Nanobody substitutions against a Nocardiopsaceae HSP90-like ATPase domain

The surface this nanobody covers is an N-terminal strand, a short loop and the largely nonpolar face of the helix that follows. It belongs to a histidine kinase/HSP90-like ATPase domain-containing protein from Nocardiopsaceae, and the sequence may be just one domain of it. All structures and binding outcomes here are computed; none is measured.

Target: MNESLTVPASAAMVPVVRHGVAALLAGFDRVDDAELIASELVTSAVRASTGAITVGVTDTGTVRIKVTDQRGHRPRRAGDFAVDEDAPDGLGLCSTLADAMGATCFRSGDYTTWAELSPGPALH

Starting nanobody: QVQLQESGGGLVQAGGSLRLSCAASGNLSSLFFQGWYRQAPGKEREFVAGIFSSGDIIYADSVKGRFTISRDNAKNTVYLQMNSLKPEDTAVYYCAVVPIKRSSDSGNGFYWGQGTQVTVSS

Numbering runs sequentially along each chain, without an antibody scheme. Initially, the binder's CDR3 lies along the target strand, while CDR1, CDR2 and the framework meet the helix. Each variant is made from, and compared with, the working design, the best so far.

The first variant combines Phe33Leu, Val98Pro, Lys101Arg and Arg102Tyr. On the target, Phe33 touches Val16, Val98 touches Leu5 and Val7, Lys101 hydrogen-bonds to Ser4 through its backbone, and Arg102 forms a salt bridge with Glu3. Predicted binding is much weaker. The variant has no reliable placement, and the loss cannot be assigned to one substitution.

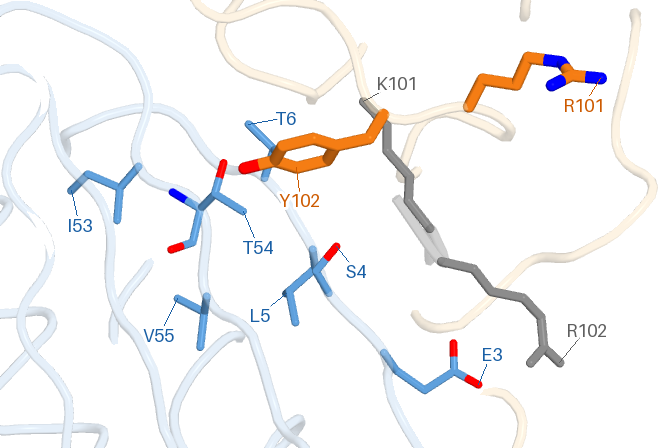
Arg102Tyr and Lys101Arg are overlaid on the earlier pose near target Glu3, Ser4, Leu5 and Thr6, with old side chains gray, new ones orange and target residues blue. The close-ups each come from a single predicted structure, whose polar contacts are dashed; the text counts only contacts that most of the models share.

Ile100Tyr changes a CDR3 residue that lies against target Glu3, Ser4, Leu5 and Leu24. The variant is a far poorer predicted binder, and its position on the target is uncertain. A long ring with a polar tip may not fit where the compact isoleucine sits between strand and helix.

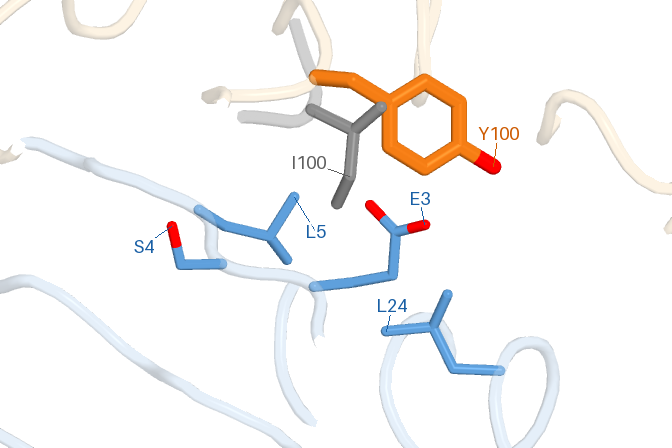
Ile100Tyr is shown with target Glu3, Ser4, Leu5 and Leu24.

Phe33Leu is now tested alone, at the CDR1 contact with target Val16. It is predicted to weaken binding greatly, leaving no dependable pose. Leucine is also hydrophobic, so the ring's size or flat shape probably matters. This substitution could be enough to explain the first variant's result.

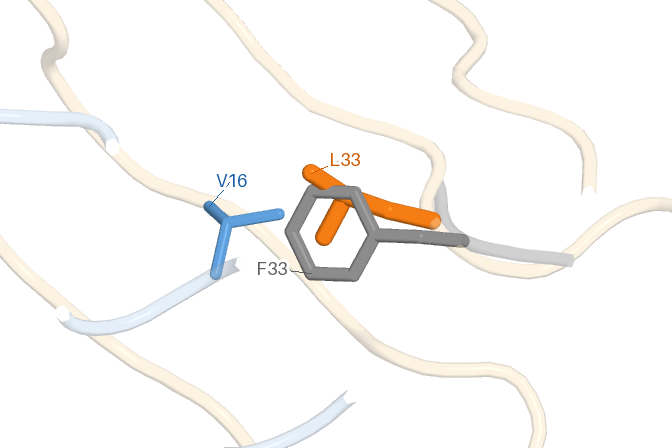
Phe33Leu appears beside target Val16.

Gly109Leu adds a side chain where CDR3 only grazes target Thr6. This variant is far inferior by the score and cannot be placed with confidence. The loop may need glycine's backbone freedom, or there may be no room for leucine.

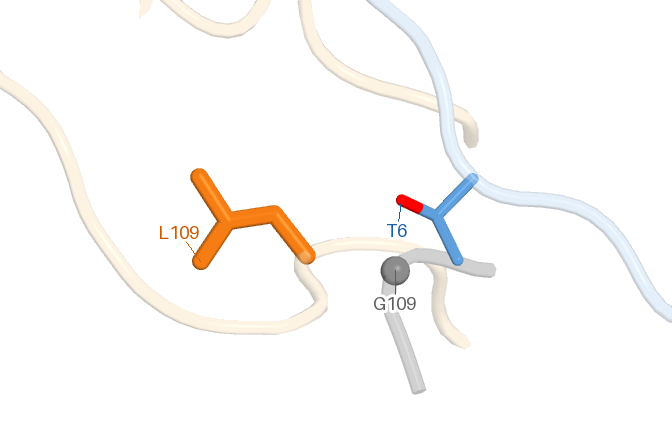
Gly109Leu is drawn with target Thr6.

Arg102Asn replaces the binder's salt-bridge partner for target Glu3. Predicted binding is weaker, and the pose becomes uncertain. Asparagine is short and neutral, so it probably cannot replace arginine's reach and charge beside the glutamate.

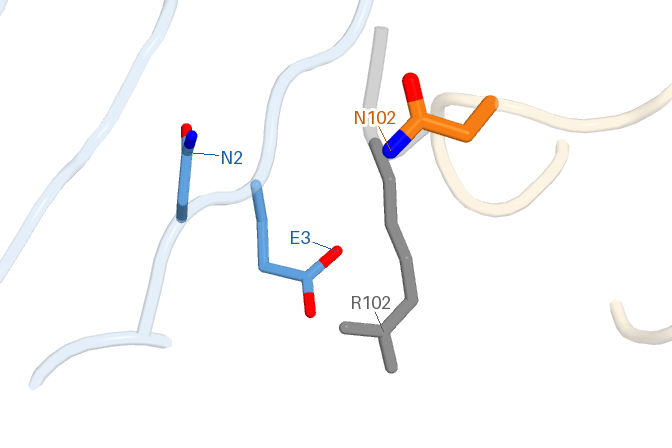
Arg102Asn is laid onto the earlier pose near target Asn2 and Glu3.

Phe33Leu, Ser54Gly, Arg102Thr and Gly107His come together next. Phe33 meets target Val16 and Arg102 pairs with target Glu3, while Ser54 and Gly107 make no consistent contact. The combination is predicted to bind much worse, with no trustworthy arrangement. Phe33Leu does similar harm alone, so little can be learned about the others.

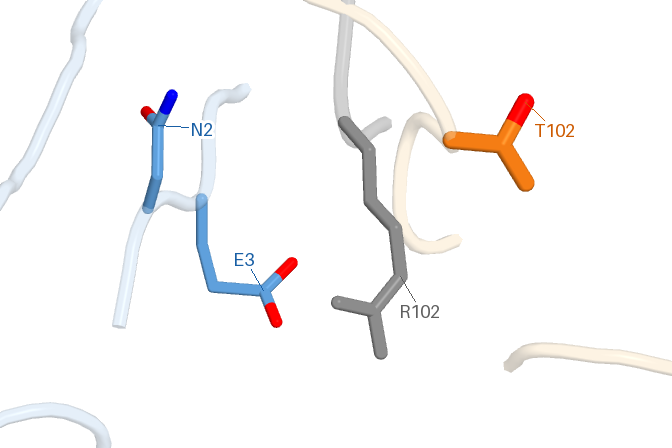
Arg102Thr is shown with target Asn2 and Glu3.

Phe52Gln alters the CDR2 ring that rests on Val16 and His19 of the target helix. Predicted binding is far weaker, and no convincing pose emerges. A flexible, polar amide is probably a poor cover for the valine and offers less surface to the histidine ring.

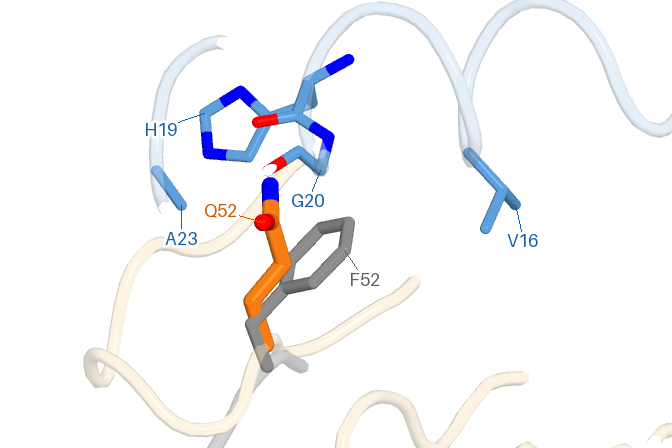
Phe52Gln is overlaid on the earlier pose with target Val16, His19, Gly20 and Ala23.

Asp56Asn removes the charge from a CDR2 residue that touches target His19. Predicted binding is essentially unchanged, and Asp56 stays. The asparagine hydrogen-bonds to His19, which suggests that a small polar group serves here whether charged or not.

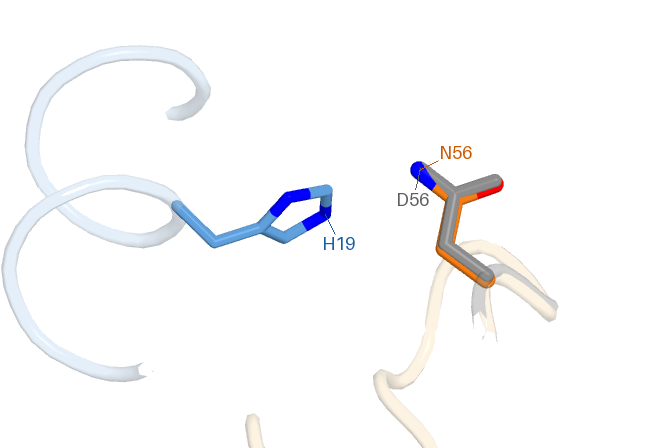
Asp56Asn is seen beside target His19, with the old binder laid onto the new pose.

Another variant joins Phe33Asn, Phe52Tyr, Asp56Glu and Phe110Tyr. On the target, Phe33 touches Val16, Phe52 touches Val16 and His19, Asp56 touches His19, and Phe110 covers Thr6, Val7 and Pro8. It is a much poorer predicted binder and has no settled pose. Losing the ring at 33 is a plausible cause, given Phe33Leu, but no substitution is isolated.

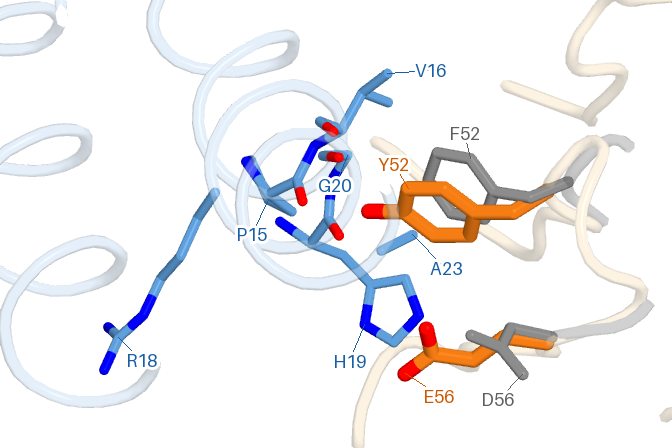
Phe52Tyr and Asp56Glu are laid onto the earlier pose near target Pro15, Val16, Arg18, His19, Gly20 and Ala23.

Pro99Phe changes a CDR3 residue that only brushes target Ser4 and Leu5. Predicted binding is much stronger, and this variant becomes the working design. Phenylalanine makes only glancing contact with Ser4, Leu5 and Thr6, so contacts do not explain the gain. Removing proline's backbone constraint may help the loop follow the strand.

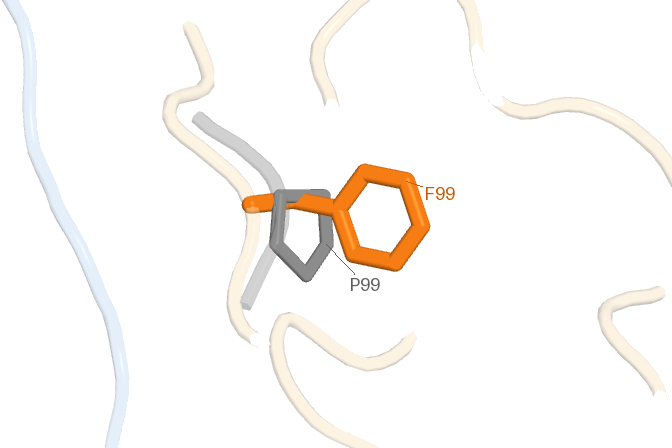
Pro99Phe is shown with no target residue close enough to draw.

Lys101Leu replaces a residue whose backbone hydrogen-bonds to target Ser4. The variant is about level by the score and is not kept. Leucine retains the backbone-to-backbone bond, though an additional bond to Ser4 disappears. Main-chain pairing probably matters more here than the side chain.

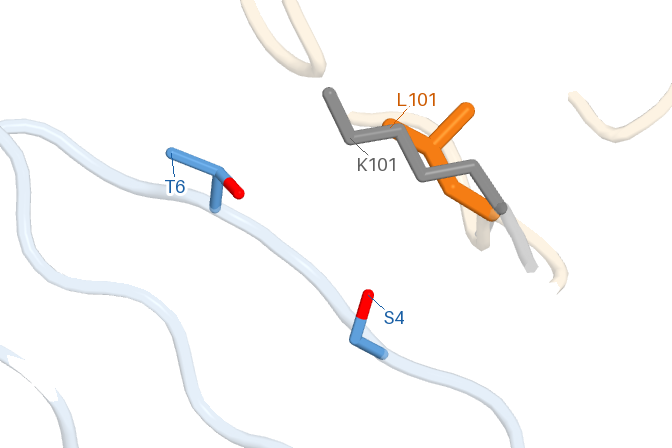
Lys101Leu appears with target Ser4 and Thr6.

Phe110Ala trims a CDR3 ring that now contacts target Thr6, Val7, Pro8 and Ala52. It is predicted to weaken binding. Alanine reaches only Pro8, and binder Val98 loses touch with target Val7. A methyl group seems too small to cover this patch.

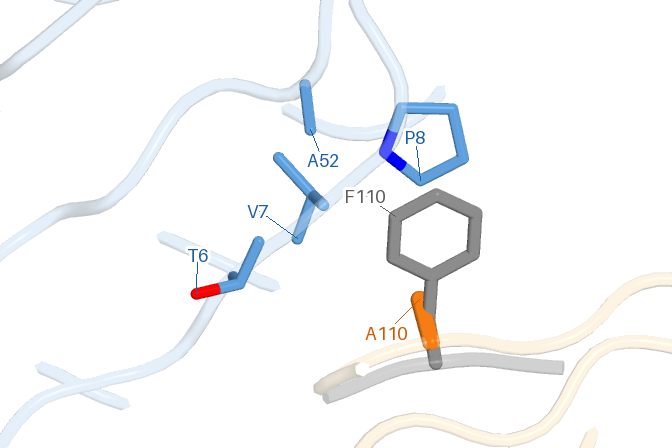
Phe110Ala is drawn with target Thr6, Val7, Pro8 and Ala52.

Phe110Leu changes the same ring, again over target Thr6, Val7, Pro8 and Ala52. This variant is predicted to bind better and becomes the working design. Leucine gives up Ala52 but keeps the rest, while binder Phe32, Tyr37 and Phe47 gain contacts with target Leu5, Pro8 and Met13, respectively. A medium-sized hydrophobe may cover the patch while letting its neighbors settle closer.

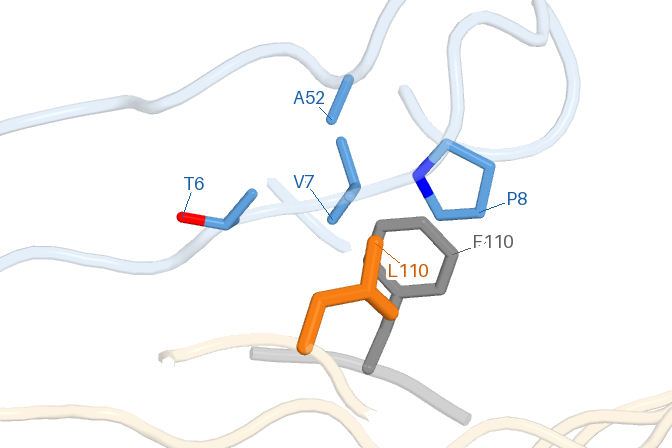
Phe110Leu is drawn with target Thr6, Val7, Pro8 and Ala52.

Lys101Leu is tried on this new background, where lysine still pairs with the backbone of target Ser4. Predicted binding hardly moves, and lysine stays. The pairing survives, again suggesting tolerance of either side chain, although binder Ser103 loses a hydrogen bond to target Asn2.

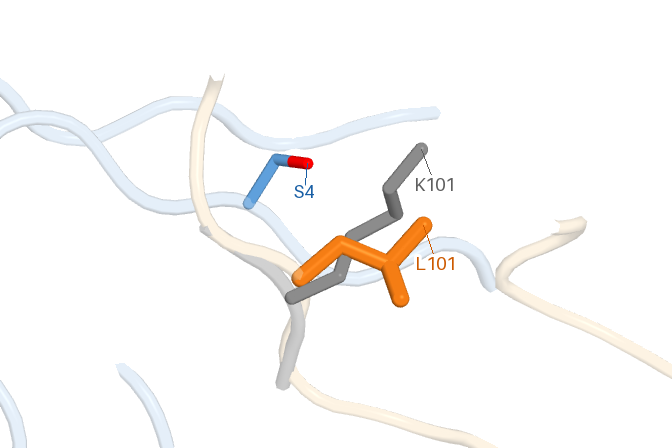
Lys101Leu is shown next to target Ser4.

Val98Tyr enlarges the CDR3 residue that sits on target Leu5 and Val7. The variant is inferior by the score. Tyrosine keeps Val7 and reaches Pro8 and Met13 but leaves Leu5. Binder Asp56 and Asn108 also gain hydrogen bonds to target His19 and Thr6, respectively. These additions apparently do not make up for valine's close fit against the strand.

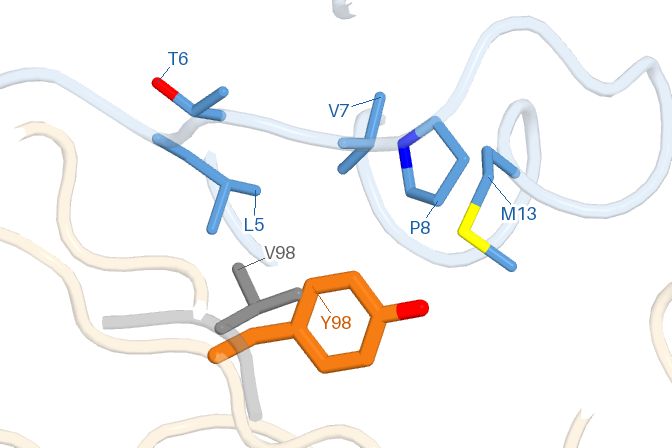
Val98Tyr appears among target Leu5, Thr6, Val7, Pro8 and Met13.

Phe32Gly removes a CDR1 side chain that spans target Leu5, Val16, His19 and Gly20. Predicted binding is far weaker. Glycine makes no lasting contact, and binder Phe47 and Val98 lose target Met13 and Val7, respectively. The ring probably fills the space between strand and helix and steadies the wider interface.

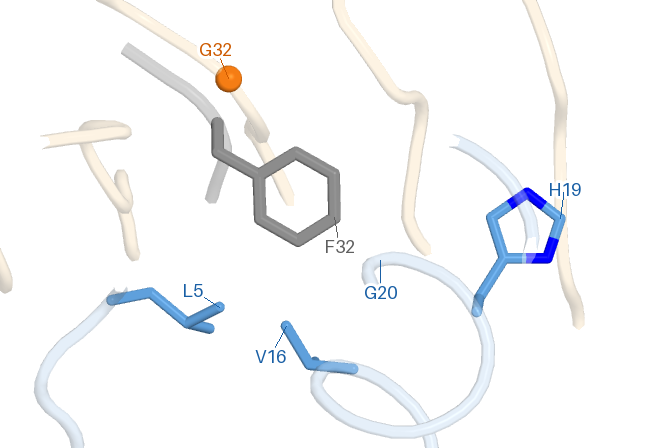
Phe32Gly is shown with target Leu5, Val16, His19 and Gly20.

Ser103Asn changes a CDR3 residue that touches target Asn2 and hydrogen-bonds to it, partly backbone to backbone. It is a comparable predicted binder and is not adopted. Asparagine keeps these contacts and adds a hydrogen bond to target Ser4, which may be worth little if water competes for it.

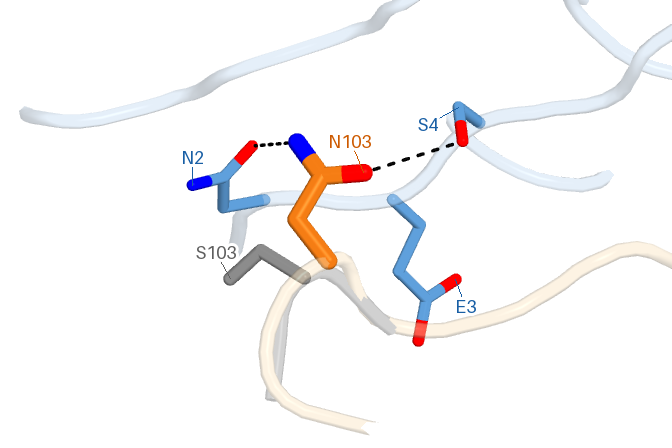
Ser103Asn is seen with target Asn2, Glu3 and Ser4.

Ser54Asp, Lys101Leu, Ser103Ala and Ser106Thr are made together. Ser54 and Ser106 have no regular target contact, Lys101 pairs with target Ser4, and Ser103 bonds to target Asn2. The set is predicted to strengthen binding and is kept. Asp54 hydrogen-bonds to target His19, Leu101 and Ala103 retain their backbone pairing despite Ala103 losing serine's other bond, and Thr106 stays clear. Binder Asp56 gains contact with His19, and binder Asn108 touches and hydrogen-bonds to target Thr6. The carboxylate plausibly suits the histidine, and Lys101Leu alone makes little difference, but no single substitution can be credited.

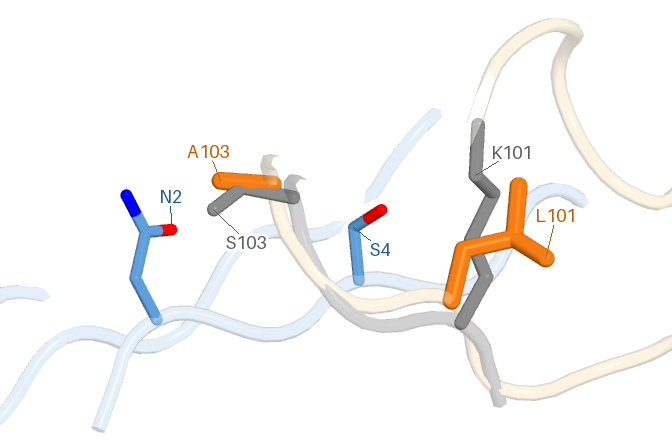
Lys101Leu and Ser103Ala are shown with target Asn2 and Ser4.

The best design overall carries Ser54Asp, Pro99Phe, Lys101Leu, Ser103Ala, Ser106Thr and Phe110Leu. It is predicted to bind far better than the starting nanobody, with a confidently modelled interface.

Final nanobody: QVQLQESGGGLVQAGGSLRLSCAASGNLSSLFFQGWYRQAPGKEREFVAGIFSDGDIIYADSVKGRFTISRDNAKNTVYLQMNSLKPEDTAVYYCAVVFILRASDTGNGLYWGQGTQVTVSS

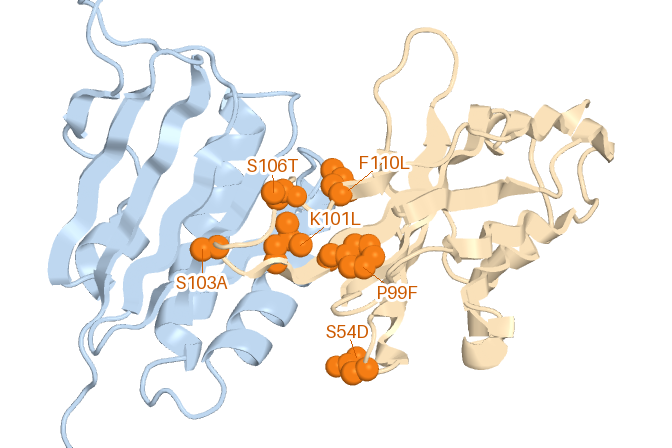
The final complex has the target in pale blue, the binder in pale orange and the side chains that differ from the start as orange spheres.

On the target helix, the predictions favor aromatic cover from binder Phe32, Phe33 and Phe52 over Val16, His19 and Gly20. Small polar residues at 54 and 56 suit the edge by His19. Framework Tyr37, Phe47 and Trp112 cover the target's Pro8, Ala12 and Met13 region, though these binder positions are untested.

Along the strand, the predictions favor compact hydrophobes: Val98 on target Leu5 and Val7, Ile100 by Glu3 and Leu24, and leucine at 110 over Thr6 to Pro8. They prefer phenylalanine to proline at 99, and arginine at 102 beside Glu3, although that final contact is no longer a salt bridge. Binder positions 101 and 103 pair with the target backbone and tolerate the side chains tried. The changes to avoid, on these predictions, are removing the rings at 32, 33 or 52, putting tyrosine at 98 or 100, adding bulk at Gly109, and cutting position 110 back to alanine.